# A nanobody against a Xanthomonas regulatory protein

A tryptophan in a loop was the landmark of this site, with helices and a strand around it. The target was a two-component system regulatory protein from Xanthomonas, possibly just one domain of it. None of these binders was made or tested: structures and binding effects alike were computed.

Target sequence: MRAVLLGATGRDLDLTQVEFRLLRTLCAAPGRVYSREQLMDHVYVDHRIVTDRTVDSHIKNLRRKLAEVGGEEWVRSVYGVGYRFEYLATEA

Starting nanobody: EVQLVESGGGLVQAGGSLRLSCVASGINIGNHLLAWYRQPPGNERDWVATIVRGLSLEADSVKGRFTVSRDNAKNTLYLQMNSLEPEDTATYYCWDYPNDIWGQGTLVTVSS

Co-folded model of the target and the binder:
């Protein structure tokens, strides 16, 4: 599954399945803070994923790929709690 | 004042297509995070799709069938719905994240 870059083309960001599910989970409820455990529950709900990577490692890679659309700061760390999706309106 | 108005809903047979529109006034939606949600009869409001800048995401239940897009010149968010199924029957709402504003909704009914 892939996030699609809209506008000039329908370009893929080439996210891994885990990265895509993390992004989808966070984007579906912007502003909501998810613990690492809650994120894992949402990501692995329908299959057994064998991964030796932490949520933090997956988020790091997701942020790096989101930089292609200027979104590296959209996934925010909430110290001691987890992560949330945040997108501040910018002036046109 | 800020207002979102959805349109394009209606009765359609299974396998059919509809395009929903969400016209914004009082704001420029340019680079806003915008989303579509739907509320099936007697159920909770479910996320359908999100567009943020040039990135779009769709729920698994509609992937490959629905496409979210926007036309900044018309200040309008769209949802193209193809291969409609009776389970897609719901009131569809658009949402503007920065202002936390919802439209009034447009009803889509898919008959078999």
């Amino acid at each position: 599954m892939r996030a699609v870059l809209l506008g000039a083309t329908g370009r893929d960001l080439d996210l891994t399945q885990v990265e895509f599910r993390l992004l989808r989970t966070l984007c579906a409820a912007p502003g909501r803070v998810y613990s690492r455990e809650q994120l894992m529950d949402h990501v692995y709900v329908d299959h057994r994923i064998v991964t030796d990577r932490t949520v933090d490692s997956h988020i790091k890679n997701l942020r790096r790929k989101l930089a292609e659309v200027g979104g590296e700061e959209w996934v925010r760390s909430v110290y001691g709690v987890g992560y949330r999706f945040e997108y501040l309106a910018t002036e046109a | 004042e800020v207002q979102l108005v959805e349109s394009g809903g209606g009765l359609v047979q299974a396998g059919g297509s509809l395009r929903l529109s969400c016209v914004a006034s009082g704001i420029n939606i340019g680079n806003h995070l915008l989303a579509w949600y739907r509320q099936p009869p007697g159920n909770e409001r479910d996320w359908v799709a999100t567009i943020v800048r040039g990135l779009s995401l769709e729920a698994d239940s509609v992937k490959g069938r629905f496409t979210v897009s926007r036309d900044n010149a018309k200040n309008t968010l769209y949802l193209q719905m193809n291969s409609l199924e009776p389970e897609d029957t719901a009131t569809y709402y658009c949402w503007d994240y920065p202002n936390d504003i919802w439209g009034q909704g447009t009803l889509v009914t898919v008959s078999s």

Numbering is sequential along each chain, not by an antibody scheme. All mutations were in the binder, and each mutant was compared with the baseline, the best design up to that point.

At the start, the binder's CDR2 loop lay against that tryptophan, Trp74, while CDR1 and CDR3 covered target Pro30 and Tyr87. In the framework, Tyr37 hydrogen-bonded to the backbone of target Ala28, Trp47 lay on target Arg24 and Ala28, and Asp60 formed a salt bridge with Arg24.

## CDR2 and the surface around Trp74

In the model, Gly54 to Asn, Leu55 to Tyr, Ser56 to Val and Leu57 to His together appeared to leave the binder worse at binding. Leu55 had rested on target Trp74, and Leu57 on target Phe20, Leu23 and Cys27. The mutant could not be placed reliably; more polar rings may have suited these greasy surfaces poorly.

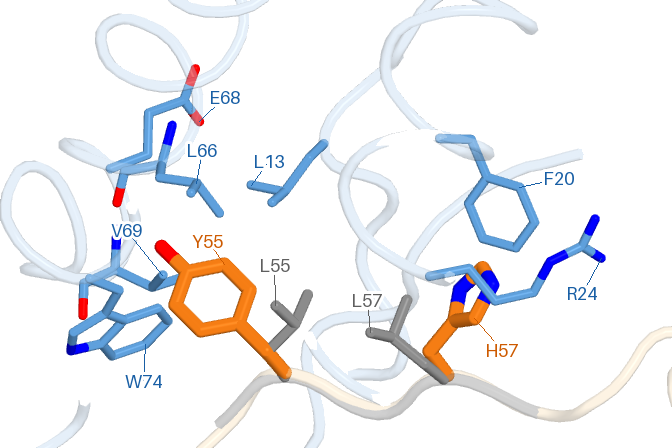
Leu57 to His and Leu55 to Tyr, overlaid on the earlier pose near Phe20, Arg24 and Trp74, with old side chains gray, new ones orange and target residues blue. These views use one predicted model apiece and draw its polar contacts as dashes; the text follows the consensus of the predictions, so the two can differ.

The combination of Arg53 to Ile, Gly54 to Tyr, Glu58 to His and Trp95 to Tyr had an unfavorable predicted effect. Arg53 had touched target Trp74 and hydrogen-bonded to the backbone of Val69 and Gly70, which isoleucine's side chain cannot do. Trp95 had covered target Pro30. With the new pose uncertain, no single cause stood out.

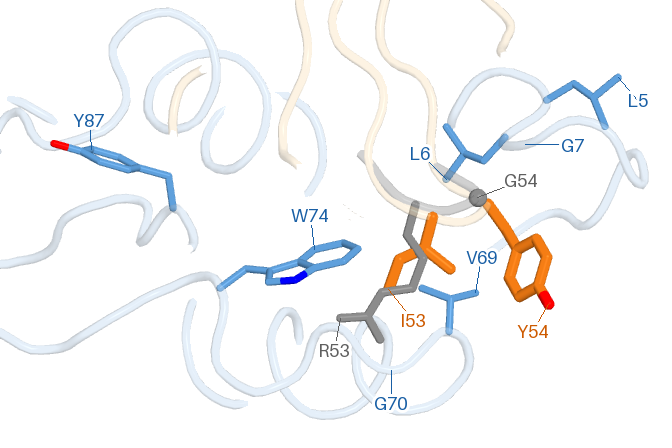
Arg53 to Ile and Gly54 to Tyr near target Val69, Gly70 and Trp74.

The mutant with Arg53 to Lys and Ser56 to Thr was about unchanged in predicted binding, and the baseline stayed. Lysine gave up arginine's hydrogen bonds but lay against target Trp74 and Tyr87, perhaps an even trade. Thr56, like serine, only grazed the target.

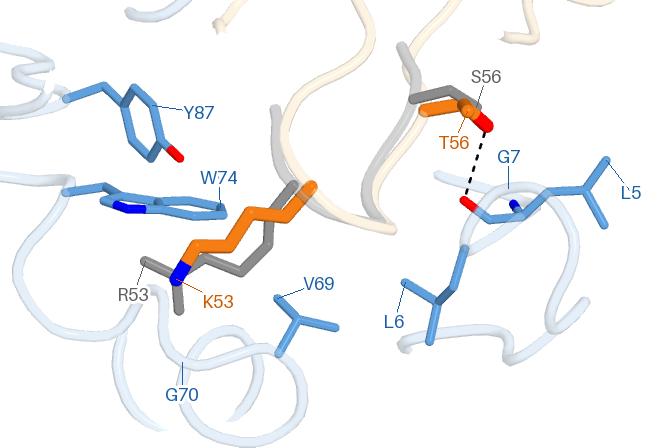
Arg53 to Lys and Ser56 to Thr near target Leu6, Trp74 and Tyr87.

Computed affinity after Leu55 to Lys turned out lower. Leucine's contact with target Trp74 gave way to an ill-defined complex. This lone mutation suggested that a charge was unwelcome in that hydrophobic spot.

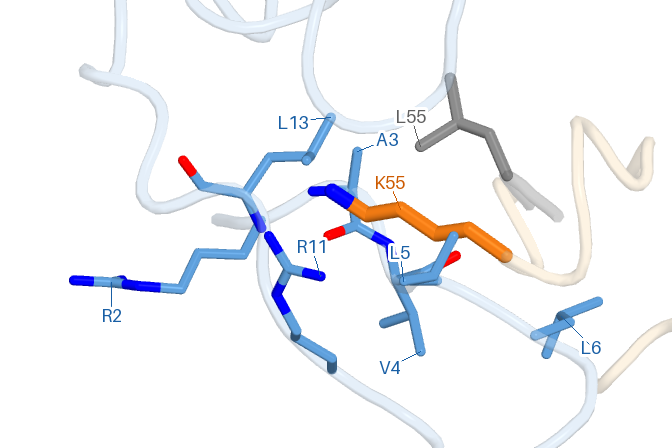
Leu55 to Lys, overlaid on the earlier pose near target Val4, Leu6 and Leu13.

Against the baseline, Ile51 to Asp with Pro98 to Ile was predicted to bind worse. Pro98 had touched target Ala89, whereas Ile51 had no lasting contact. The mutant found no dependable pose, possibly because aspartate disturbed the nanobody's own packing.

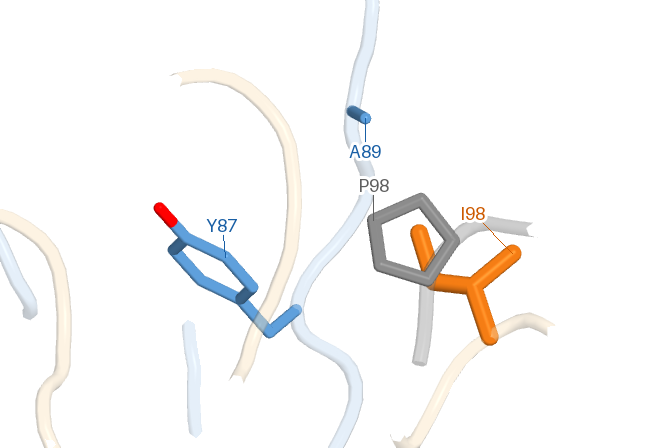
Pro98 to Ile beside target Tyr87 and Ala89.

Gly54 to Leu with Glu58 to Asp appeared to leave modelled binding no better or worse, and was not kept. Both positions had only skimmed the target. Leu54 now lay on target Leu6, with a hydrogen bond between their backbones, and Asp58 formed a salt bridge with target Arg2. Binder Arg53, however, lost its bond to target Gly70. New contacts did not guarantee a net gain.

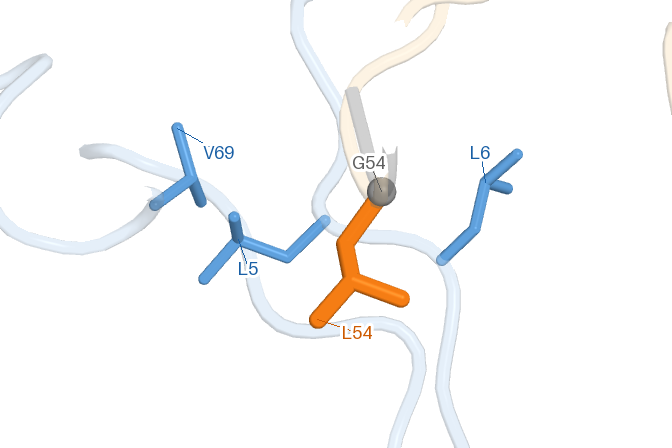
Gly54 to Leu near target Leu5, Leu6 and Val69.

## CDR2 and CDR3 across the site

Gly54 to Arg with Tyr97 to Phe was computed to be unfavorable for binding. Tyr97 had lain on target Pro30 and Tyr87. Phenylalanine kept the ring but lacked the hydroxyl, while arginine added bulk and charge where glycine had made little contact. Either could have explained the uncertain pose.

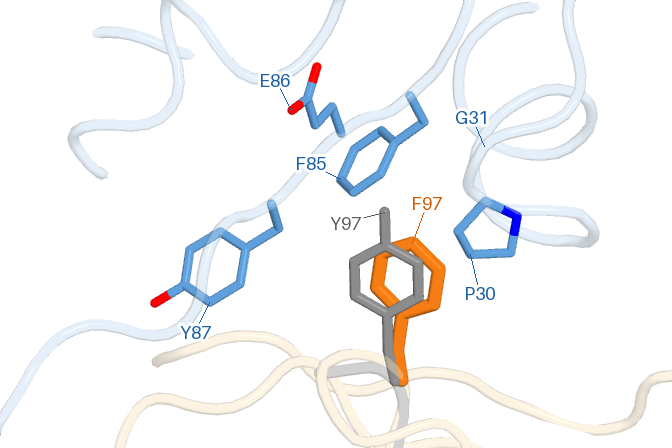
Tyr97 to Phe, overlaid on the earlier pose near target Pro30, Glu86 and Tyr87.

The mutant carrying Arg53 to Lys, Gly54 to Lys, Ser56 to Thr and Leu57 to Val showed improved predicted binding and became the baseline. Lys53 again met target Trp74 and Tyr87, and Thr56 remained peripheral. Lys54 touched target Ala8 and paired with its backbone. The smaller Val57 left target Phe20 and Cys27 to sit on Leu23 and Arg24, and binder Thr50 gained a hydrogen bond to the Cys27 backbone. Since the mutations at 53 and 56 had been neutral as a pair, Lys54, Val57 or the combination probably mattered.

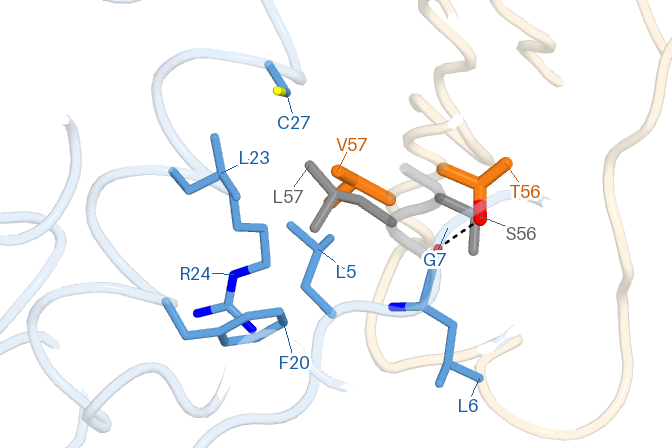
Leu57 to Val and Ser56 to Thr near target Leu6, Leu23, Arg24 and Cys27.

After Val52 to Phe, Lys53 to Ile, Thr56 to Gly and Val57 to Ser, predicted affinity was far lower, with no trustworthy pose. Val52 had nestled against target Trp74, Phe85 and Tyr87, where another ring may not have fitted. Serine also offered target Leu23 less nonpolar surface than valine.

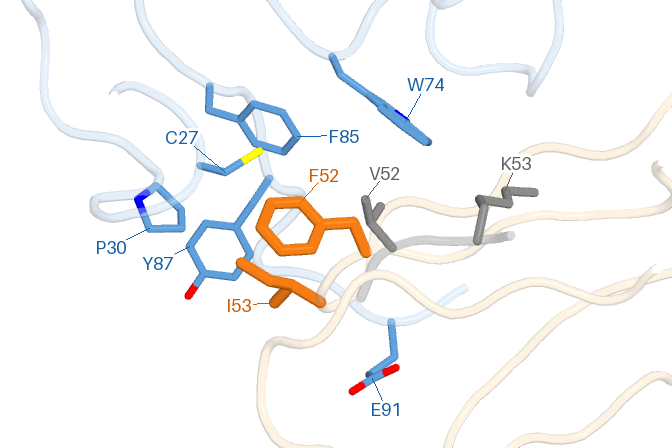
Val52 to Phe and Lys53 to Ile near target Trp74, Phe85 and Tyr87.

Relative to the baseline, Lys53 to Arg, Lys54 to Gly, Val57 to Leu and Tyr97 to Phe were together expected to bind worse. This undid most of the CDR2 changes and altered the ring that had touched target Pro30 and Gly31. The complex was poorly defined, and again Phe97 could not be judged alone.

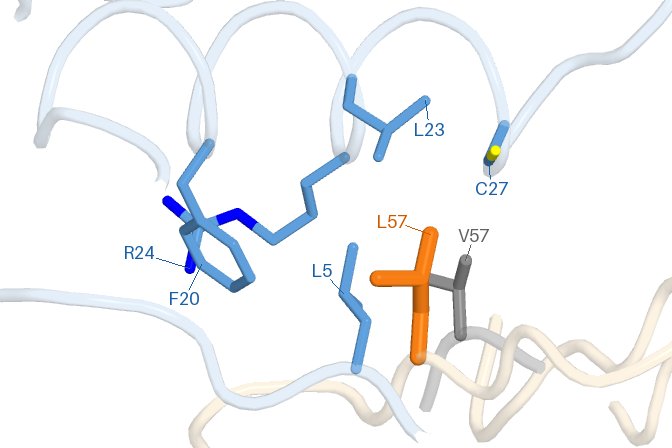
Val57 to Leu near target Phe20, Leu23, Arg24 and Cys27.

In the model, Pro98 to Ala with Asp100 to Asn appeared to make a better binder, and both were carried forward. Neither position held a steady target contact in the baseline or the mutant, so contacts did not explain the result. Removing a rigid proline and a negative charge may have changed how CDR3 sat.

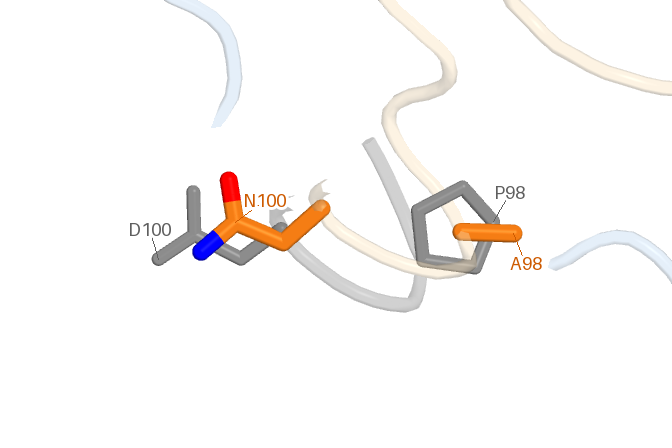
Pro98 to Ala and Asp100 to Asn, with no target residue close enough to draw.

## The hydrophobic patch and the Pro30 face

Leu55 to Asn had a strongly unfavorable predicted effect. In this baseline, leucine bridged target Leu23 and Trp74; with asparagine, no binding mode was clear. The two side chains are similar in size, so polarity was the likely problem, as with lysine earlier.

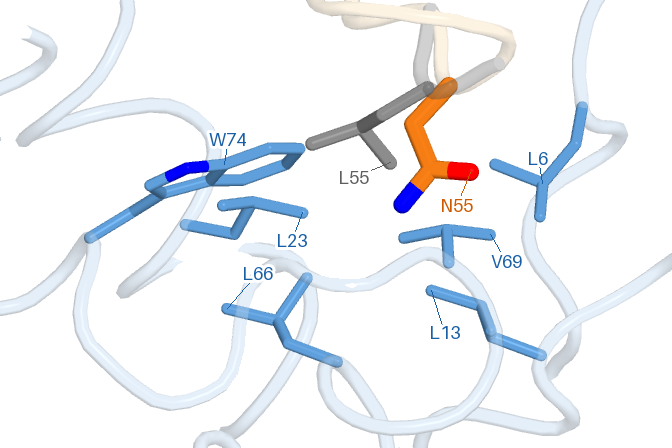
Leu55 to Asn, overlaid on the earlier pose near target Leu23, Leu66 and Trp74.

With Leu33 to Ile, Thr56 to Gly, Val57 to Gln and Tyr97 to Lys, modelled binding was severely impaired. Leu33 had covered target Pro30, Phe85 and Tyr87, and Tyr97 had shared Pro30. Thr56 had hydrogen-bonded to the target's Gly7 backbone, and Val57 had lain along Leu23, Arg24 and Cys27. Disturbing so much at once left the pose unresolved and the cause unclear.

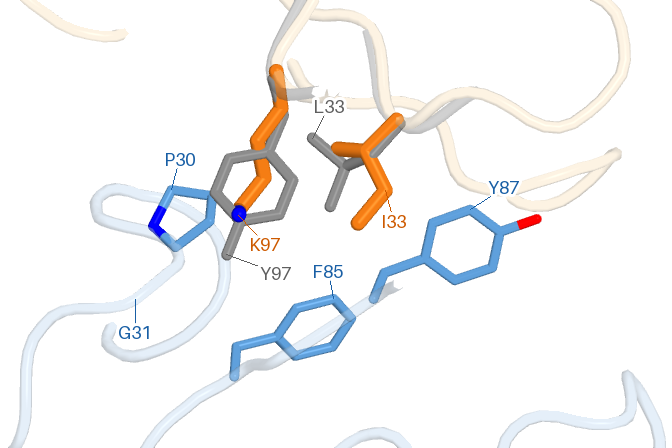
Tyr97 to Lys and Leu33 to Ile, overlaid on the earlier pose near target Pro30, Phe85 and Tyr87.

Predicted affinity following Ile29 to Val turned out far higher, and this mutant became the baseline. Neither side chain made steady contact with the target. Elsewhere, binder Asn31 lost its backbone hydrogen bond to target Tyr87, while binder Tyr97 gained contacts with target Glu86 and Leu88 and a hydrogen bond to Glu86. Trimming one methyl group may have let CDR1 settle differently and repositioned CDR3.

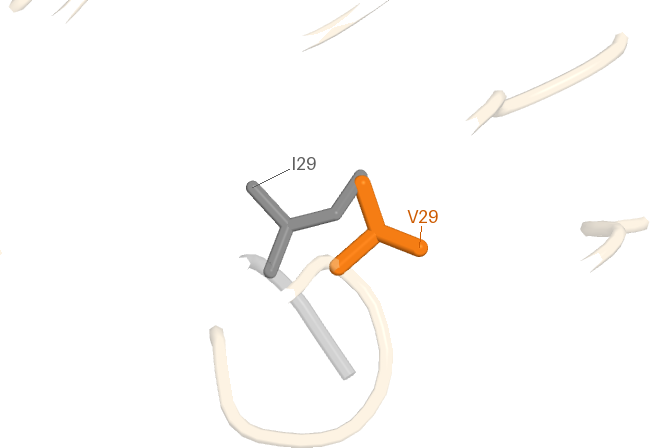
Ile29 to Val, with no target residue near enough to be shown.

Against this baseline, Lys53 to Gly with Lys54 to Glu was computed to bind much worse. Lys53 had spanned target Trp74 and Tyr87, whereas glycine hardly reached Trp74. Position 54 still touched target Val69, but its backbone partner moved from Leu6 to Gly7. Binder Tyr97 also lost its Glu86 hydrogen bond and Leu88 contact. Lost packing, reversed charge or both may have shifted the interface.

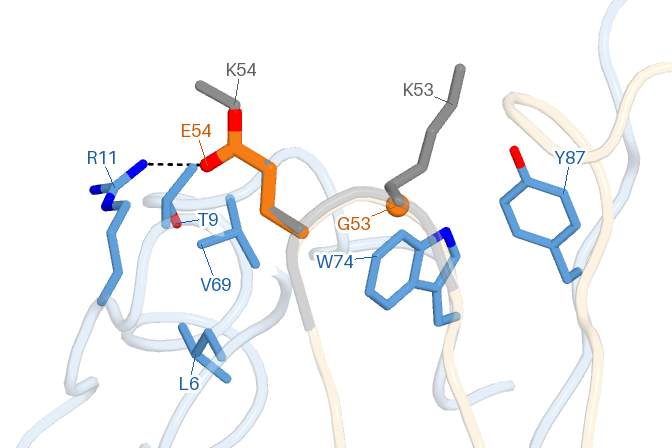
Lys54 to Glu and Lys53 to Gly near target Leu6, Val69, Trp74 and Tyr87.

Thr50 to Ser, Leu55 to Ile, Thr56 to Pro and Trp95 to Gln appeared to leave the modelled binder far worse, without a reliable pose. Leu55 had filled the space among target Leu23, Leu66, Trp74 and Phe85, which isoleucine might fit differently. Thr50, Thr56 and Trp95 had touched target Cys27, Leu6 and Pro30 respectively, so any of the mutations could have contributed.

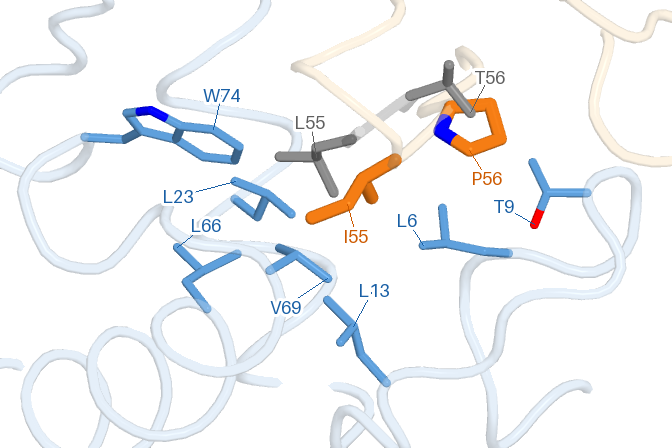
Leu55 to Ile and Thr56 to Pro near target Leu6, Leu23, Leu66 and Trp74.

Leu33 to Lys with Thr56 to Asp was predicted to be highly unfavorable, and the mutant's placement was uncertain. Both put charges against nonpolar surfaces: target Pro30, Phe85 and Tyr87 for the first, and Leu6 for the second. Stripping water from those charges was plausibly costly.

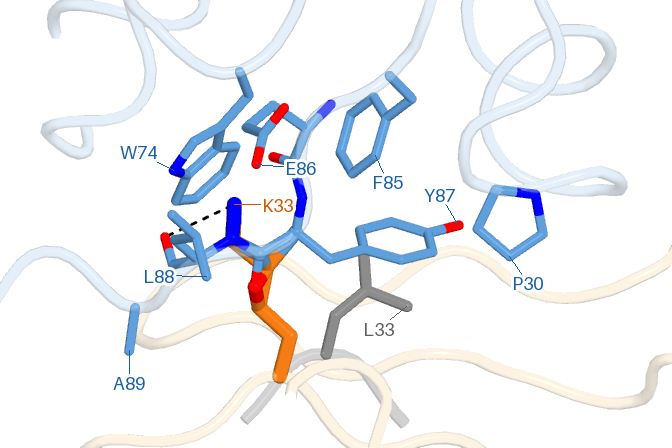
Leu33 to Lys near target Pro30, Phe85 and Tyr87.

## The whole interface

The best design overall was the Ile29 to Val mutant, which also carried Lys53, Lys54, Thr56, Val57, Ala98 and Asn100. It was predicted to bind far better than the start, with a confidently modelled interface.

Final nanobody: EVQLVESGGGLVQAGGSLRLSCVASGINVGNHLLAWYRQPPGNERDWVATIVKKLTVEADSVKGRFTVSRDNAKNTLYLQMNSLEPEDTATYYCWDYANNIWGQGTLVTVSS

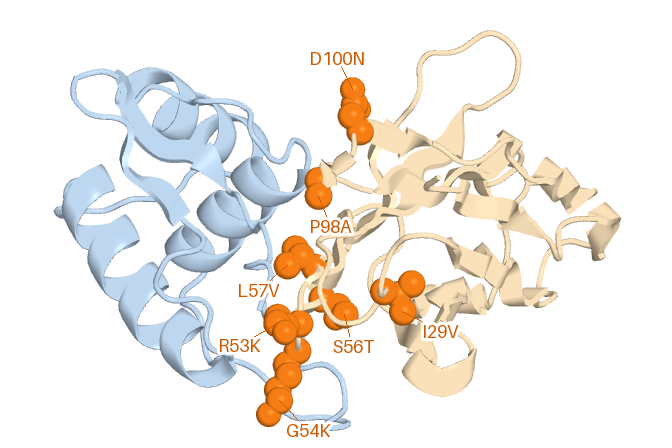
The final complex, with the target pale blue, the binder pale orange and side chains that differ from the start as orange spheres.

The predictions favored a hydrophobic center, with binder Leu55 among target Leu23, Leu66, Trp74 and Phe85. Around it, they favored compact valines at binder positions 52 and 57, a long side chain such as Lys53 across the target's aromatic rings, and backbone pairing between position 54 and the target's N-terminal loop, beside Thr56. Target Pro30 was covered by binder Leu33, Trp95 and Tyr97, the last also hydrogen-bonding to target Glu86. Binder Tyr37, Trp47, Thr50 and Asp60 held the target helix from Arg24 to Ala28, although none was tested alone.

Away from the contacts, the predictions favored Val29 and the Ala98 and Asn100 pair. They most clearly disfavored lysine or asparagine at position 55. On the weaker evidence of combined mutations, they also argued against charges at 33 and 56, polar side chains at 57, a large ring at 52, glycine at 53 with glutamate at 54, and replacing Trp95 or Tyr97.